Side-chain replacements in a minibinder against SUKH-1

The target was the SMI1/KNR4 family protein SUKH-1 from Dinghuibacter silviterrae.

Target sequence: MNAIKTYLDQLLQQLIKSGSPLVEELQSGVENKKIEGVASKYGINFNEEVYELYSWRNGINESHLESNKLGELELFRLAIFPPFEMAVEDYDCYSRQNNYWKKDLFPLFGSGGGDYYLINCSDDPKVRGMIFYYSPTNYESEARISIFDSLQSLVQSVTICYERQAYQYTSGEDKYLDIDYELEAEICRAYNPLSAYWRADRG

Starting minibinder sequence: MSFFDELMELYRAFDEFIDRNGGDDREFFYLFREYFYQLRRIKDRDKAREFVEDFIDFLRDGGRLEDLRALLEKLLER

Co-folded model of the target and the binder:
């Protein structure tokens, strides 16, 4: 099934239309063999969507992350798309070595500042494929709160946020992603009805 | 105690400081995120720990919100 690739291509079109610097920064996709190697190494049952994401693009080159302000490189709210290699480093460090989140959670996106968007790779059908939010704060430090129902709904949500201008890149000398937080929440709540993050009374 | 445990402590100290002092979370969080990212990349872990501990001391030992911006900007200049 390549449904998510269609949504990823639609997202790319919105990035182009929005004048996003990401259009030129995203690296060519990687072969499934590379992802399979990591899956075998750690015993992770990656979702098909993970293979499709990294086949589509391999995030932003690490050297460009070092040479640019992180705000210019956000794909969505507090989320930079790192290459698979960096995601694996963070997974190994945070999950395997230090137990900050369960071994079945894999970091697809991160802020650079310690916040992560983790896809659930467990076999539990209630949560497999859902995206969980991690932050060092009390409520998010156990990655218990789902923020997107799936990677597909994340991609759809973000695409609509660009389309409806909940996400806009500023003009001028410093380009960054300006966010209409109310509109973002409205869109993401509608596209992610199973995810508690967008319910007003989370705590 | 791992270096990453200390980074998480720094994150919590920063969050508590902003909460106490009513800072503009957006502005200060963006500066903090840049600094946090740079700290993760310092290869000399002893030097990185020094920076982290000094920053925690500022956040917990009566640092002022107006001094935080200047501190973060200075640290990012390196």
């Amino acid at each position: 099934m390549n449904a998510i690739k269609t949504y990823l291509d639609q997202l790319l079109q919105q990035l182009i239309k929005s004048g996003s610097p990401l259009v030129e920064e995203l690296q060519s996709g990687v072969e499934n063999k590379k992802i399979e190697g990591v899956a075998s190494k750690y015993g992770i049952n990656f979702n098909e969507e993970v293979y499709e994401l990294y086949s589509w693009r391999n995030g932003i080159n690490e050297s460009h992350l070092e040479s640019n302000k992180l705000g210019e490189l956000e794909l969505f709210r507090l989320a930079i798309f790192p290459p698979f290699e960096m995601a694996v480093e963070d997974y190994d460090c945070y999950s395997r070595q230090n137990n900050y989140w369960k071994k079945d959670l894999f970091p697809l996106f991160g802020s650079g500042g310690g916040d992560y968007y983790l896809i659930n790779c467990s076999d539990d059908p209630k949560v497999r494929g859902m995206i969980f939010y991690y932050s060092p704060t009390n409520y998010e430090s156990e990655a218990r709160i789902s923020i997107f129902d799936s990677l597909q709904s994340l991609v759809q949500s973000v695409t609509i946020c660009y389309e409806r201008q909940a996400y806009q890149y500023t003009s001028g000398e410093d380009k960054y992603l300006d966010i209409d937080y109310e509109l973002e929440a409205e869109i993401c709540r509608a596209y992610n009805p199973l995810s508690a993050y967008w319910r007003a009374d989370r705590g | 105690m791992s270096f990453f445990d200390e980074l998480m402590e720094l994150y919590r100290a920063f969050d508590e400081f902003i909460d106490r002092n009513g800072g503009d979370d957006r502005e200060f969080f963006y500066l903090f995120r840049e600094y946090f990212y740079q700290l993760r990349r310092i290869k000399d872990r002893d030097k990185a720990r020094e920076f982290v501990e000094d920053f925690i001391d500022f956040l917990r030992d009566g640092g002022r919100l107006e001094d935080l911006r200047a501190l973060l900007e200075k640290l990012l200049e390196r």

Every structure here, and every gain, loss or lack of change in binding, was estimated by computation rather than measured.

1. Ser2Arg, in the binder's N-terminal loop, underperformed the starting design in silico. The replacement put a long, positively charged side chain where a small polar one had been. Neither sequence could be placed reliably on the target, so contacts offered no explanation. The starting design remained the template, meaning the best design so far and the basis for the next.

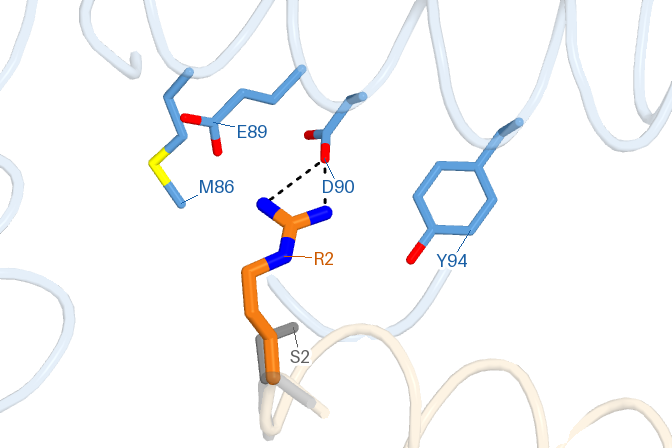
Ser2Arg with the old binder laid onto the new pose, showing the old side chain in gray, the new one in orange, and target Met86, Glu89, Asp90 and Tyr94 in blue. Only one of the repeated predictions is pictured each time, with dashes for its possible hydrogen bonds; only those that persist from model to model count as bonds in the text.

2. With Ser2Val, computed binding went down. A small, branched hydrophobic residue in the loop left the binding mode as uncertain as before, and serine stayed.

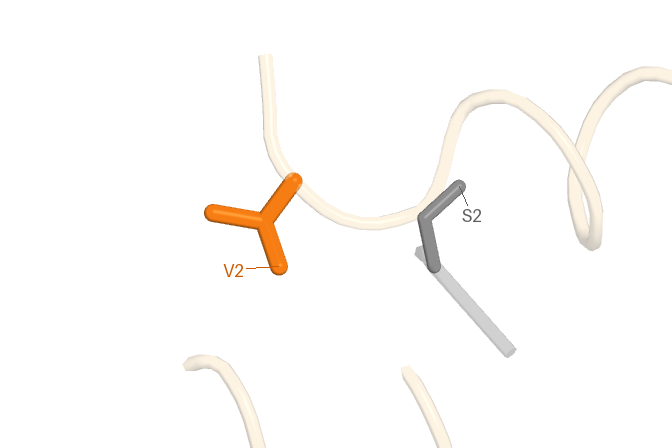
Ser2Val with the old binder laid onto the new pose and no target residue near enough to draw.

3. Asp15Pro + Arg33Glu + Tyr37Val was predicted to bind more weakly. The design put a proline, which tends to break helices, into helix 1, while reversing a charge and removing an aromatic ring in helix 2. Any of these could have hurt, but there was no dependable model of the complex to examine.

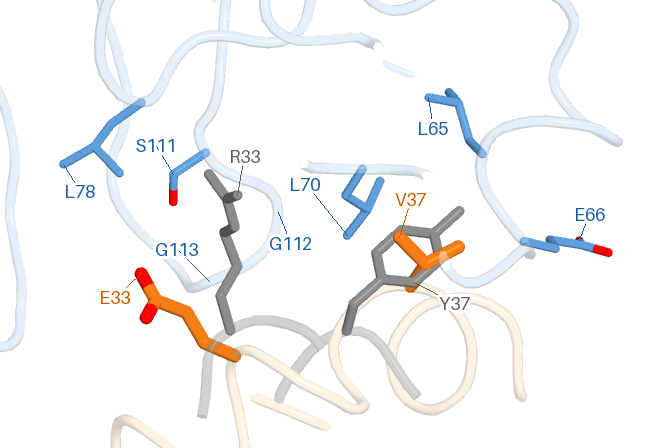
Arg33Glu and Tyr37Val with target Leu65, Glu66, Leu70, Leu78 and Ser111 through Gly113.

4. Ser2Leu lowered computed binding. Like valine, the larger leucine failed to settle the binder in a convincing orientation, and the template was unchanged.

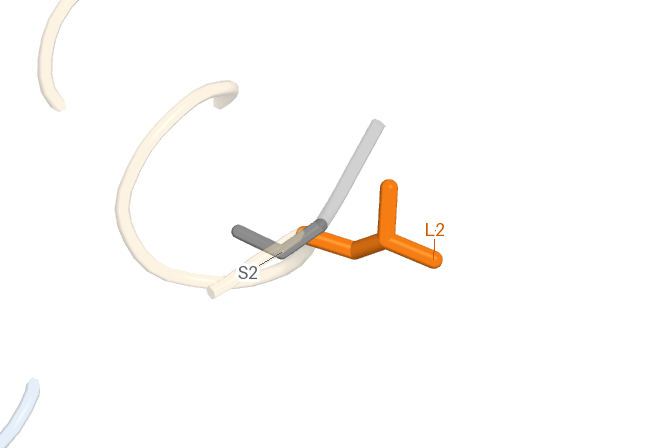
Ser2Leu with the old binder superimposed on the new pose and no target residue within drawing range.

5. Phe4His, early in helix 1, was predicted to bind more tightly. A well-defined complex appeared for the first time. His4 rested against target Cys93, Tyr94 and Tyr100, hydrogen bonding to Tyr94 through its side chain and to Tyr100 through its backbone. A ring with polar nitrogens may have suited this tyrosine-rich patch better than phenylalanine did, although there were no trustworthy earlier contacts to compare. This design became the template.

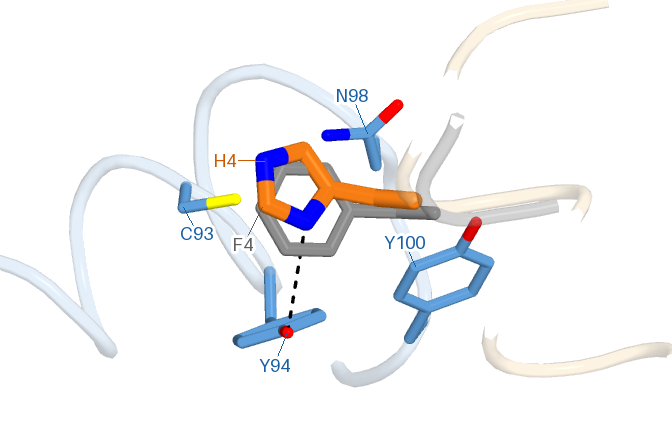
Phe4His with target Cys93, Tyr94, Asn98 and Tyr100.

6. Arg26Lys, in helix 2, was predicted to destabilize the complex. Arg26 had hydrogen bonded to target Tyr181, and with lysine the binder's placement became uncertain. Since the positive charge was preserved, arginine's reach or hydrogen-bonding geometry may have mattered in this template.

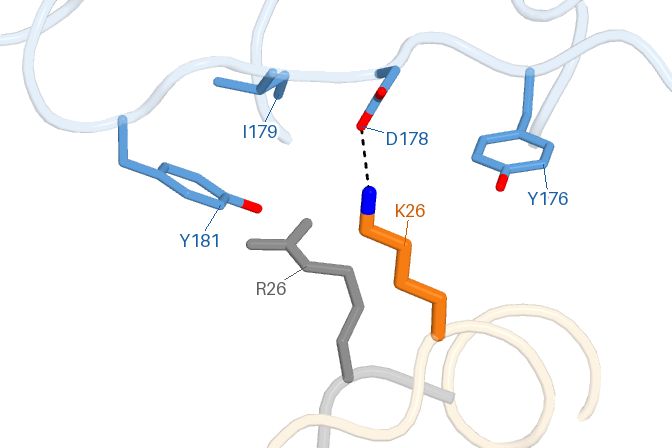
Arg26Lys with target Tyr176, Asp178, Ile179 and Tyr181.

7. Asp15His + Arg33Tyr sent computed binding sharply down. In the template, Asp15 lay against target Thr137, while Arg33 contacted target Leu70 and formed a salt bridge with target Glu74. The variant had no reliable binding mode. Tyrosine cannot supply that charge pair, which was a plausible cause, but the replacement at position 15 could also have contributed.

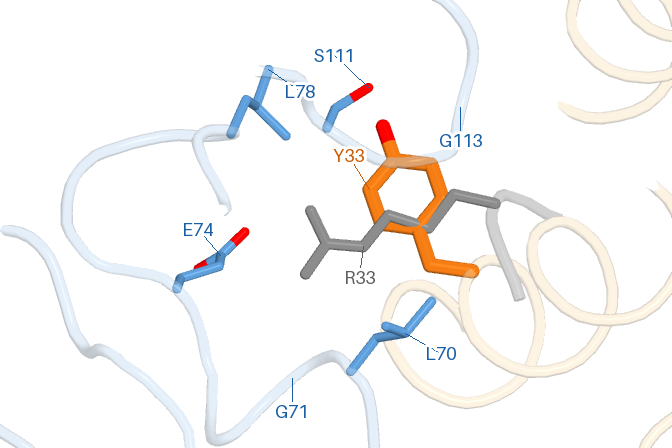
Arg33Tyr with target Leu70, Gly71, Glu74, Leu78, Ser111 and Gly113.

8. Phe36Glu + Tyr37Arg + Arg41Leu, all in helix 2, was predicted to bind far more weakly. Phe36 had covered target Gly113 and Gly114, Tyr37 had nestled against target Leu65, Glu66, Leu70 and Gly112, and Arg41 had formed salt bridges with target Glu62, Glu66 and Glu89. The design put charges where rings had packed and a hydrophobic residue beside an acidic cluster. That combined mismatch probably explained why no credible complex emerged.

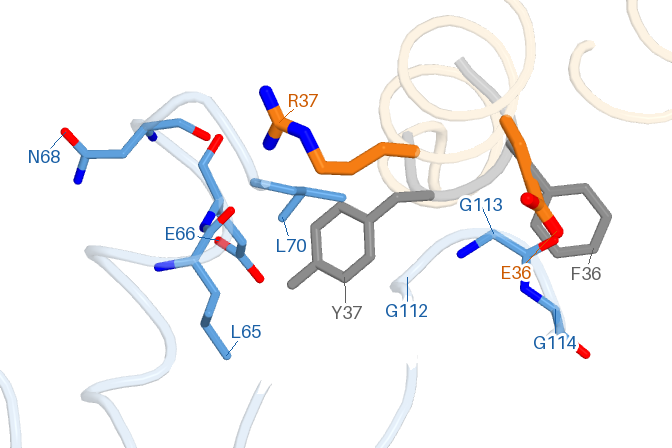
Tyr37Arg and Phe36Glu, laid onto the earlier design's pose, with target Leu65, Glu66, Asn68, Leu70 and Gly112 through Gly114.

9. Phe36His alone underperformed in silico by a wide margin. Target Gly113 and Gly114 have no side chains, leaving backbone that a flat ring can lie against. With the smaller, more polar histidine, the binder lost its defined position, suggesting that this template depended on the phenyl ring's packing.

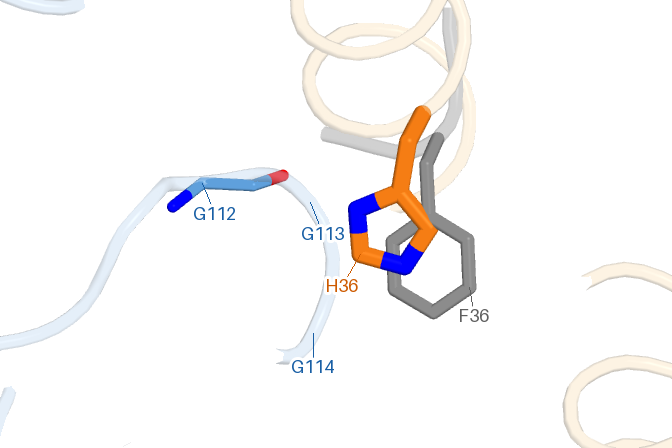
Phe36His with target Gly112, Gly113 and Gly114.

10. Tyr11Phe + Arg33Glu was predicted to destabilize the complex severely. Tyr11, in helix 1, had touched target Gly113, Pro136 and Thr137 and hydrogen bonded to target Asp115. Phenylalanine lacked the hydroxyl for that bond, and Glu33 put a negative charge where arginine had paired with target Glu74. Either change could explain why the variant could not be positioned with confidence.

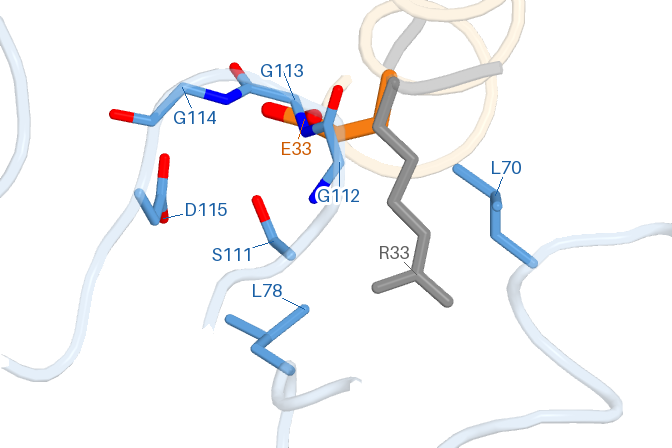
Arg33Glu, laid onto the earlier design's pose, with target Leu70, Leu78 and Ser111 through Asp115.

11. With Arg12Ile, in helix 1, computed binding went up. Arg12 had leaned on target Pro136 and hydrogen bonded to its backbone, whereas isoleucine kept only the packing. A compact hydrophobic side chain probably matched the nonpolar proline ring well enough to outweigh the lost bond. Ile12 joined His4 in the template.

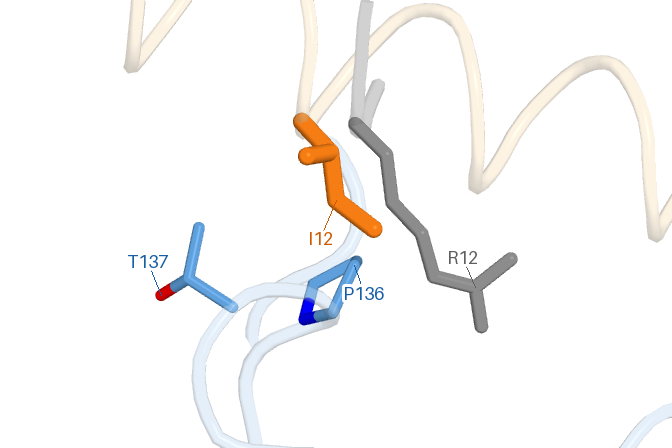
Arg12Ile with target Pro136 and Thr137.

12. Glu16Ala + Glu34Gln outperformed the template in silico. Position 16, in helix 1, made no lasting target contact before or after. In helix 2, Gln34 kept glutamate's contacts with target Lys69 and Leu70, including a hydrogen bond to the Leu70 backbone, and added one to the backbone of target Asn68. Elsewhere, binder Arg40 stopped touching target Tyr94. An amide can donate hydrogen bonds to backbone carbonyls, alanine favors helices, and both replacements removed negative charge from a binder facing an acidic site. These possible benefits were not separated, and both replacements were carried forward.

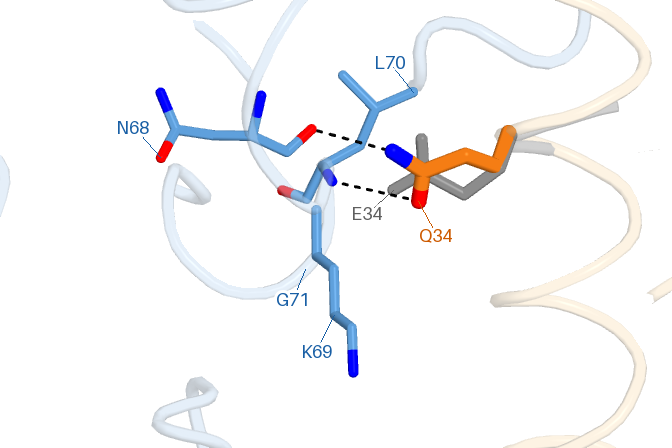
Glu34Gln with target Asn68, Lys69, Leu70 and Gly71.

13. Asp15Glu + Gln34Asn was predicted to bind much more weakly. Each side chain changed by just one methylene group, yet the binding mode became unclear. Asn34 may have been too short to reach the backbone of target Asn68 and Leu70, or Glu15 too long to sit well against target Thr137.

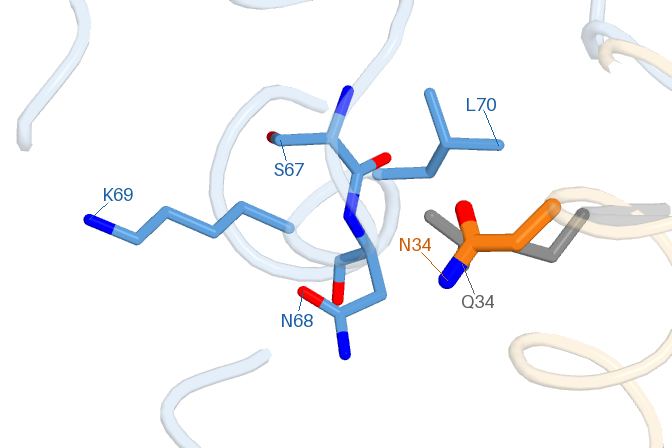
Gln34Asn with target Ser67, Asn68, Lys69 and Leu70.

14. His4Val + Met8Val, a turn apart in helix 1, was predicted to stabilize the complex. Val4 gave up histidine's hydrogen bonds but still fitted against target Cys93, Tyr94 and Tyr100, and also reached Asn98. Val8 kept methionine's contact with target Tyr100 while losing Tyr94 and Pro136. Binder Ser2 gained a hydrogen bond to target Asn98, and the backbone of binder Asp5 lost one to target Tyr100. Smaller side chains may have let this end of the helix seat better, and histidine's bonds were apparently dispensable in this combination. Both valines entered the template.

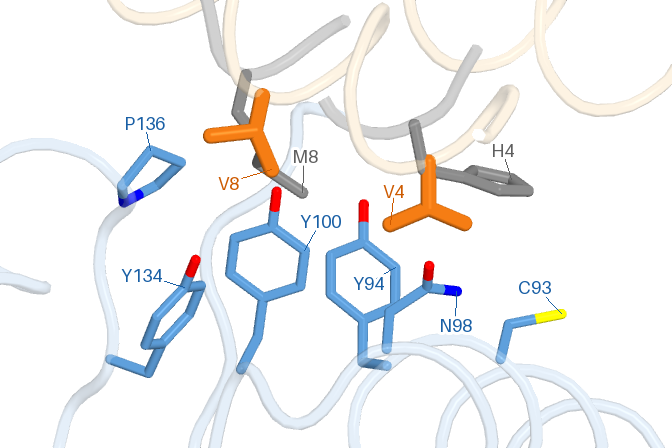
His4Val and Met8Val with target Cys93, Tyr94, Asn98, Tyr100, Tyr134 and Pro136.

15. For Ser2Gln + Arg33Val + Gln38Ser, computed binding fell steeply. Gln2 lost serine's hydrogen bond to target Asn98. Val33 touched target Leu70 and Gly112, but lacked arginine's salt bridge to Glu74 and hydrogen bond to the Ser111 backbone. Position 38 had no persistent contact in either form. Among other shifts, binder Arg26 took over the pairing with target Glu74, while binder Val4, Gln34 and Phe36 each lost some packing. Removing Arg33 was a likely cause, though it was never replaced alone.

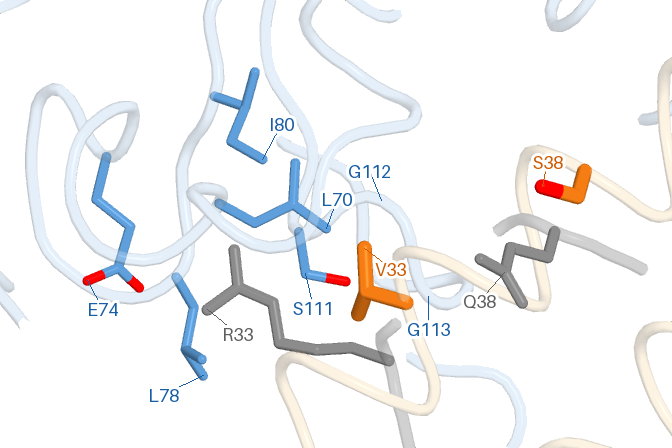
Arg33Val and Gln38Ser with target Leu70, Glu74, Leu78, Ile80 and Ser111 through Gly113.

16. Tyr11Arg + Tyr30Asn + Tyr37Phe was predicted to bind more tightly. Arg11 packed less broadly than tyrosine, but stayed against target Pro136, formed a salt bridge with Asp115 and hydrogen bonded to the Gly113 backbone. Position 30, in helix 2, only grazed the target with either residue. Phe37 retained the packing against target Leu65, Glu66, Leu70 and Met86, while losing its contact and backbone hydrogen bond with Gly112. Binder Asp15 also gained a hydrogen bond to target Thr137. The new charge pair offered a reasonable explanation, but the replacements were tested only together, and all three were kept.

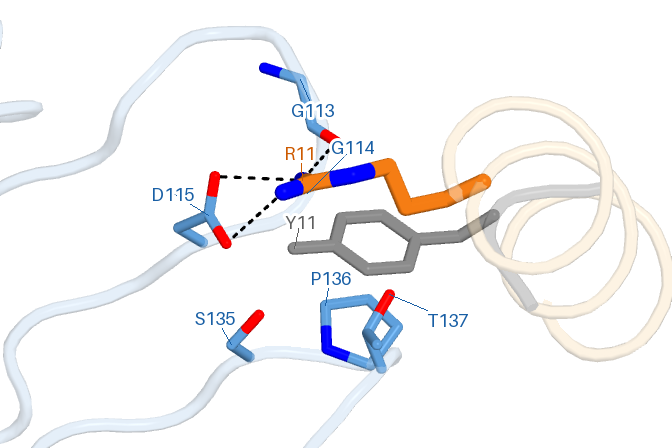
Tyr11Arg with target Gly113, Gly114, Asp115, Ser135, Pro136 and Thr137.

17. Phe36His, made on the updated template, left computed binding about the same. Where phenylalanine had covered target Gly113 and Gly114, histidine lay on Gly112 and Gly113 and hydrogen bonded to the Gly112 backbone. Binder Phe37 also gained a backbone hydrogen bond to that glycine. The same replacement had been very costly in design 9, so the intervening changes may have made the interface more tolerant. Phe36 stayed.

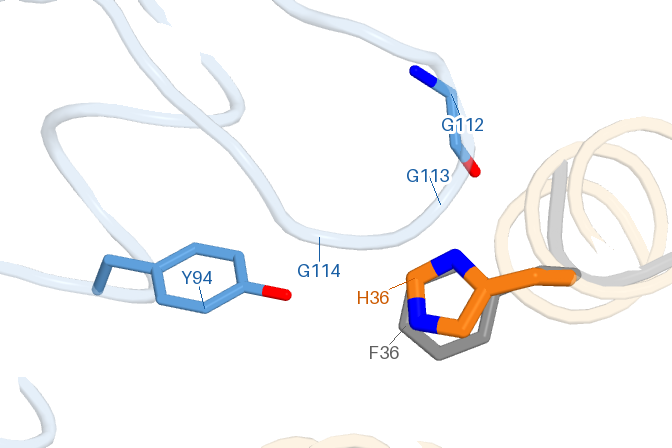
Phe36His with target Tyr94, Gly112, Gly113 and Gly114.

18. Arg26Lys performed on a par with the template in silico. Arginine's salt bridge with target Asp178 gave way to a hydrogen bond from lysine to the backbone of target Leu177, apparently a roughly even trade. The contrast with design 6 again suggested that a replacement's effect depended on the surrounding sequence. Arg26 was retained.

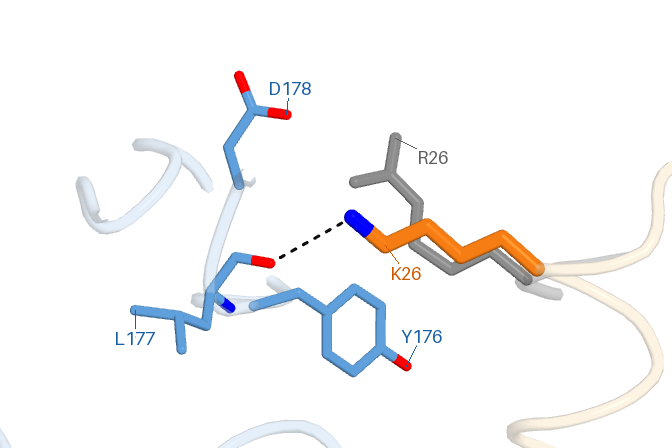
Arg26Lys with target Tyr176, Leu177 and Asp178.

The best overall was design 16, which had a confidently modelled interface and was predicted to bind far more tightly than the start. It carried Phe4Val + Met8Val + Tyr11Arg + Arg12Ile + Glu16Ala + Tyr30Asn + Glu34Gln + Tyr37Phe.

Final sequence: MSFVDELVELRIAFDAFIDRNGGDDREFFNLFRQYFFQLRRIKDRDKAREFVEDFIDFLRDGGRLEDLRALLEKLLER

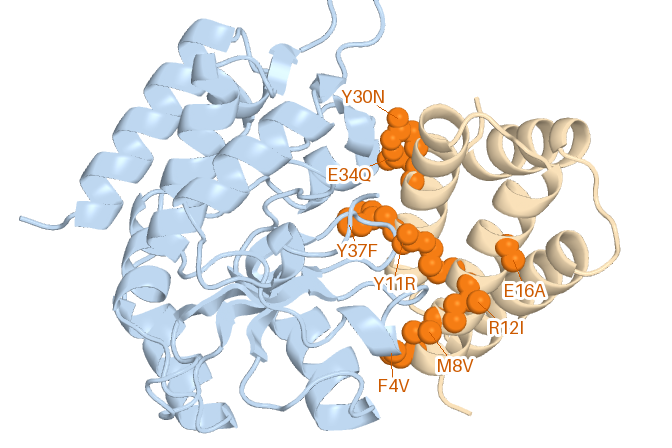
The whole final complex, with the target in pale blue, the binder in pale orange and side chains that differ from the start as orange spheres.

Against this target, the predictions favored positive charges facing the acidic residues. Binder Arg11 paired with target Asp115, Arg26 with Asp178, Arg33 with Glu74, Arg40 with Asp90, and Arg41 with Glu62, Glu66 and Glu89. Along helix 1, they favored compact hydrophobic side chains: valines at positions 4 and 8 around target Tyr100, and isoleucine at 12 against target Pro136. Along helix 2, they favored rings at position 36, over the target's glycine loop, and at 37, against target Leu65, Leu70 and Met86. The preferred polar contacts came from binder Ser2 to target Asn98, Asp15 to Thr137, and Gln34 to the backbone of Asn68 and Leu70.

The predictions disfavored larger residues at binder position 2. They also went against designs that replaced Arg33 or Asp15, shortened Gln34, or put charges at 36 and 37 while removing Arg41, although those warnings rested on combined replacements. Histidine at 36 and lysine at 26 were tolerated only in the improved template, and neither offered a computed gain over phenylalanine and arginine.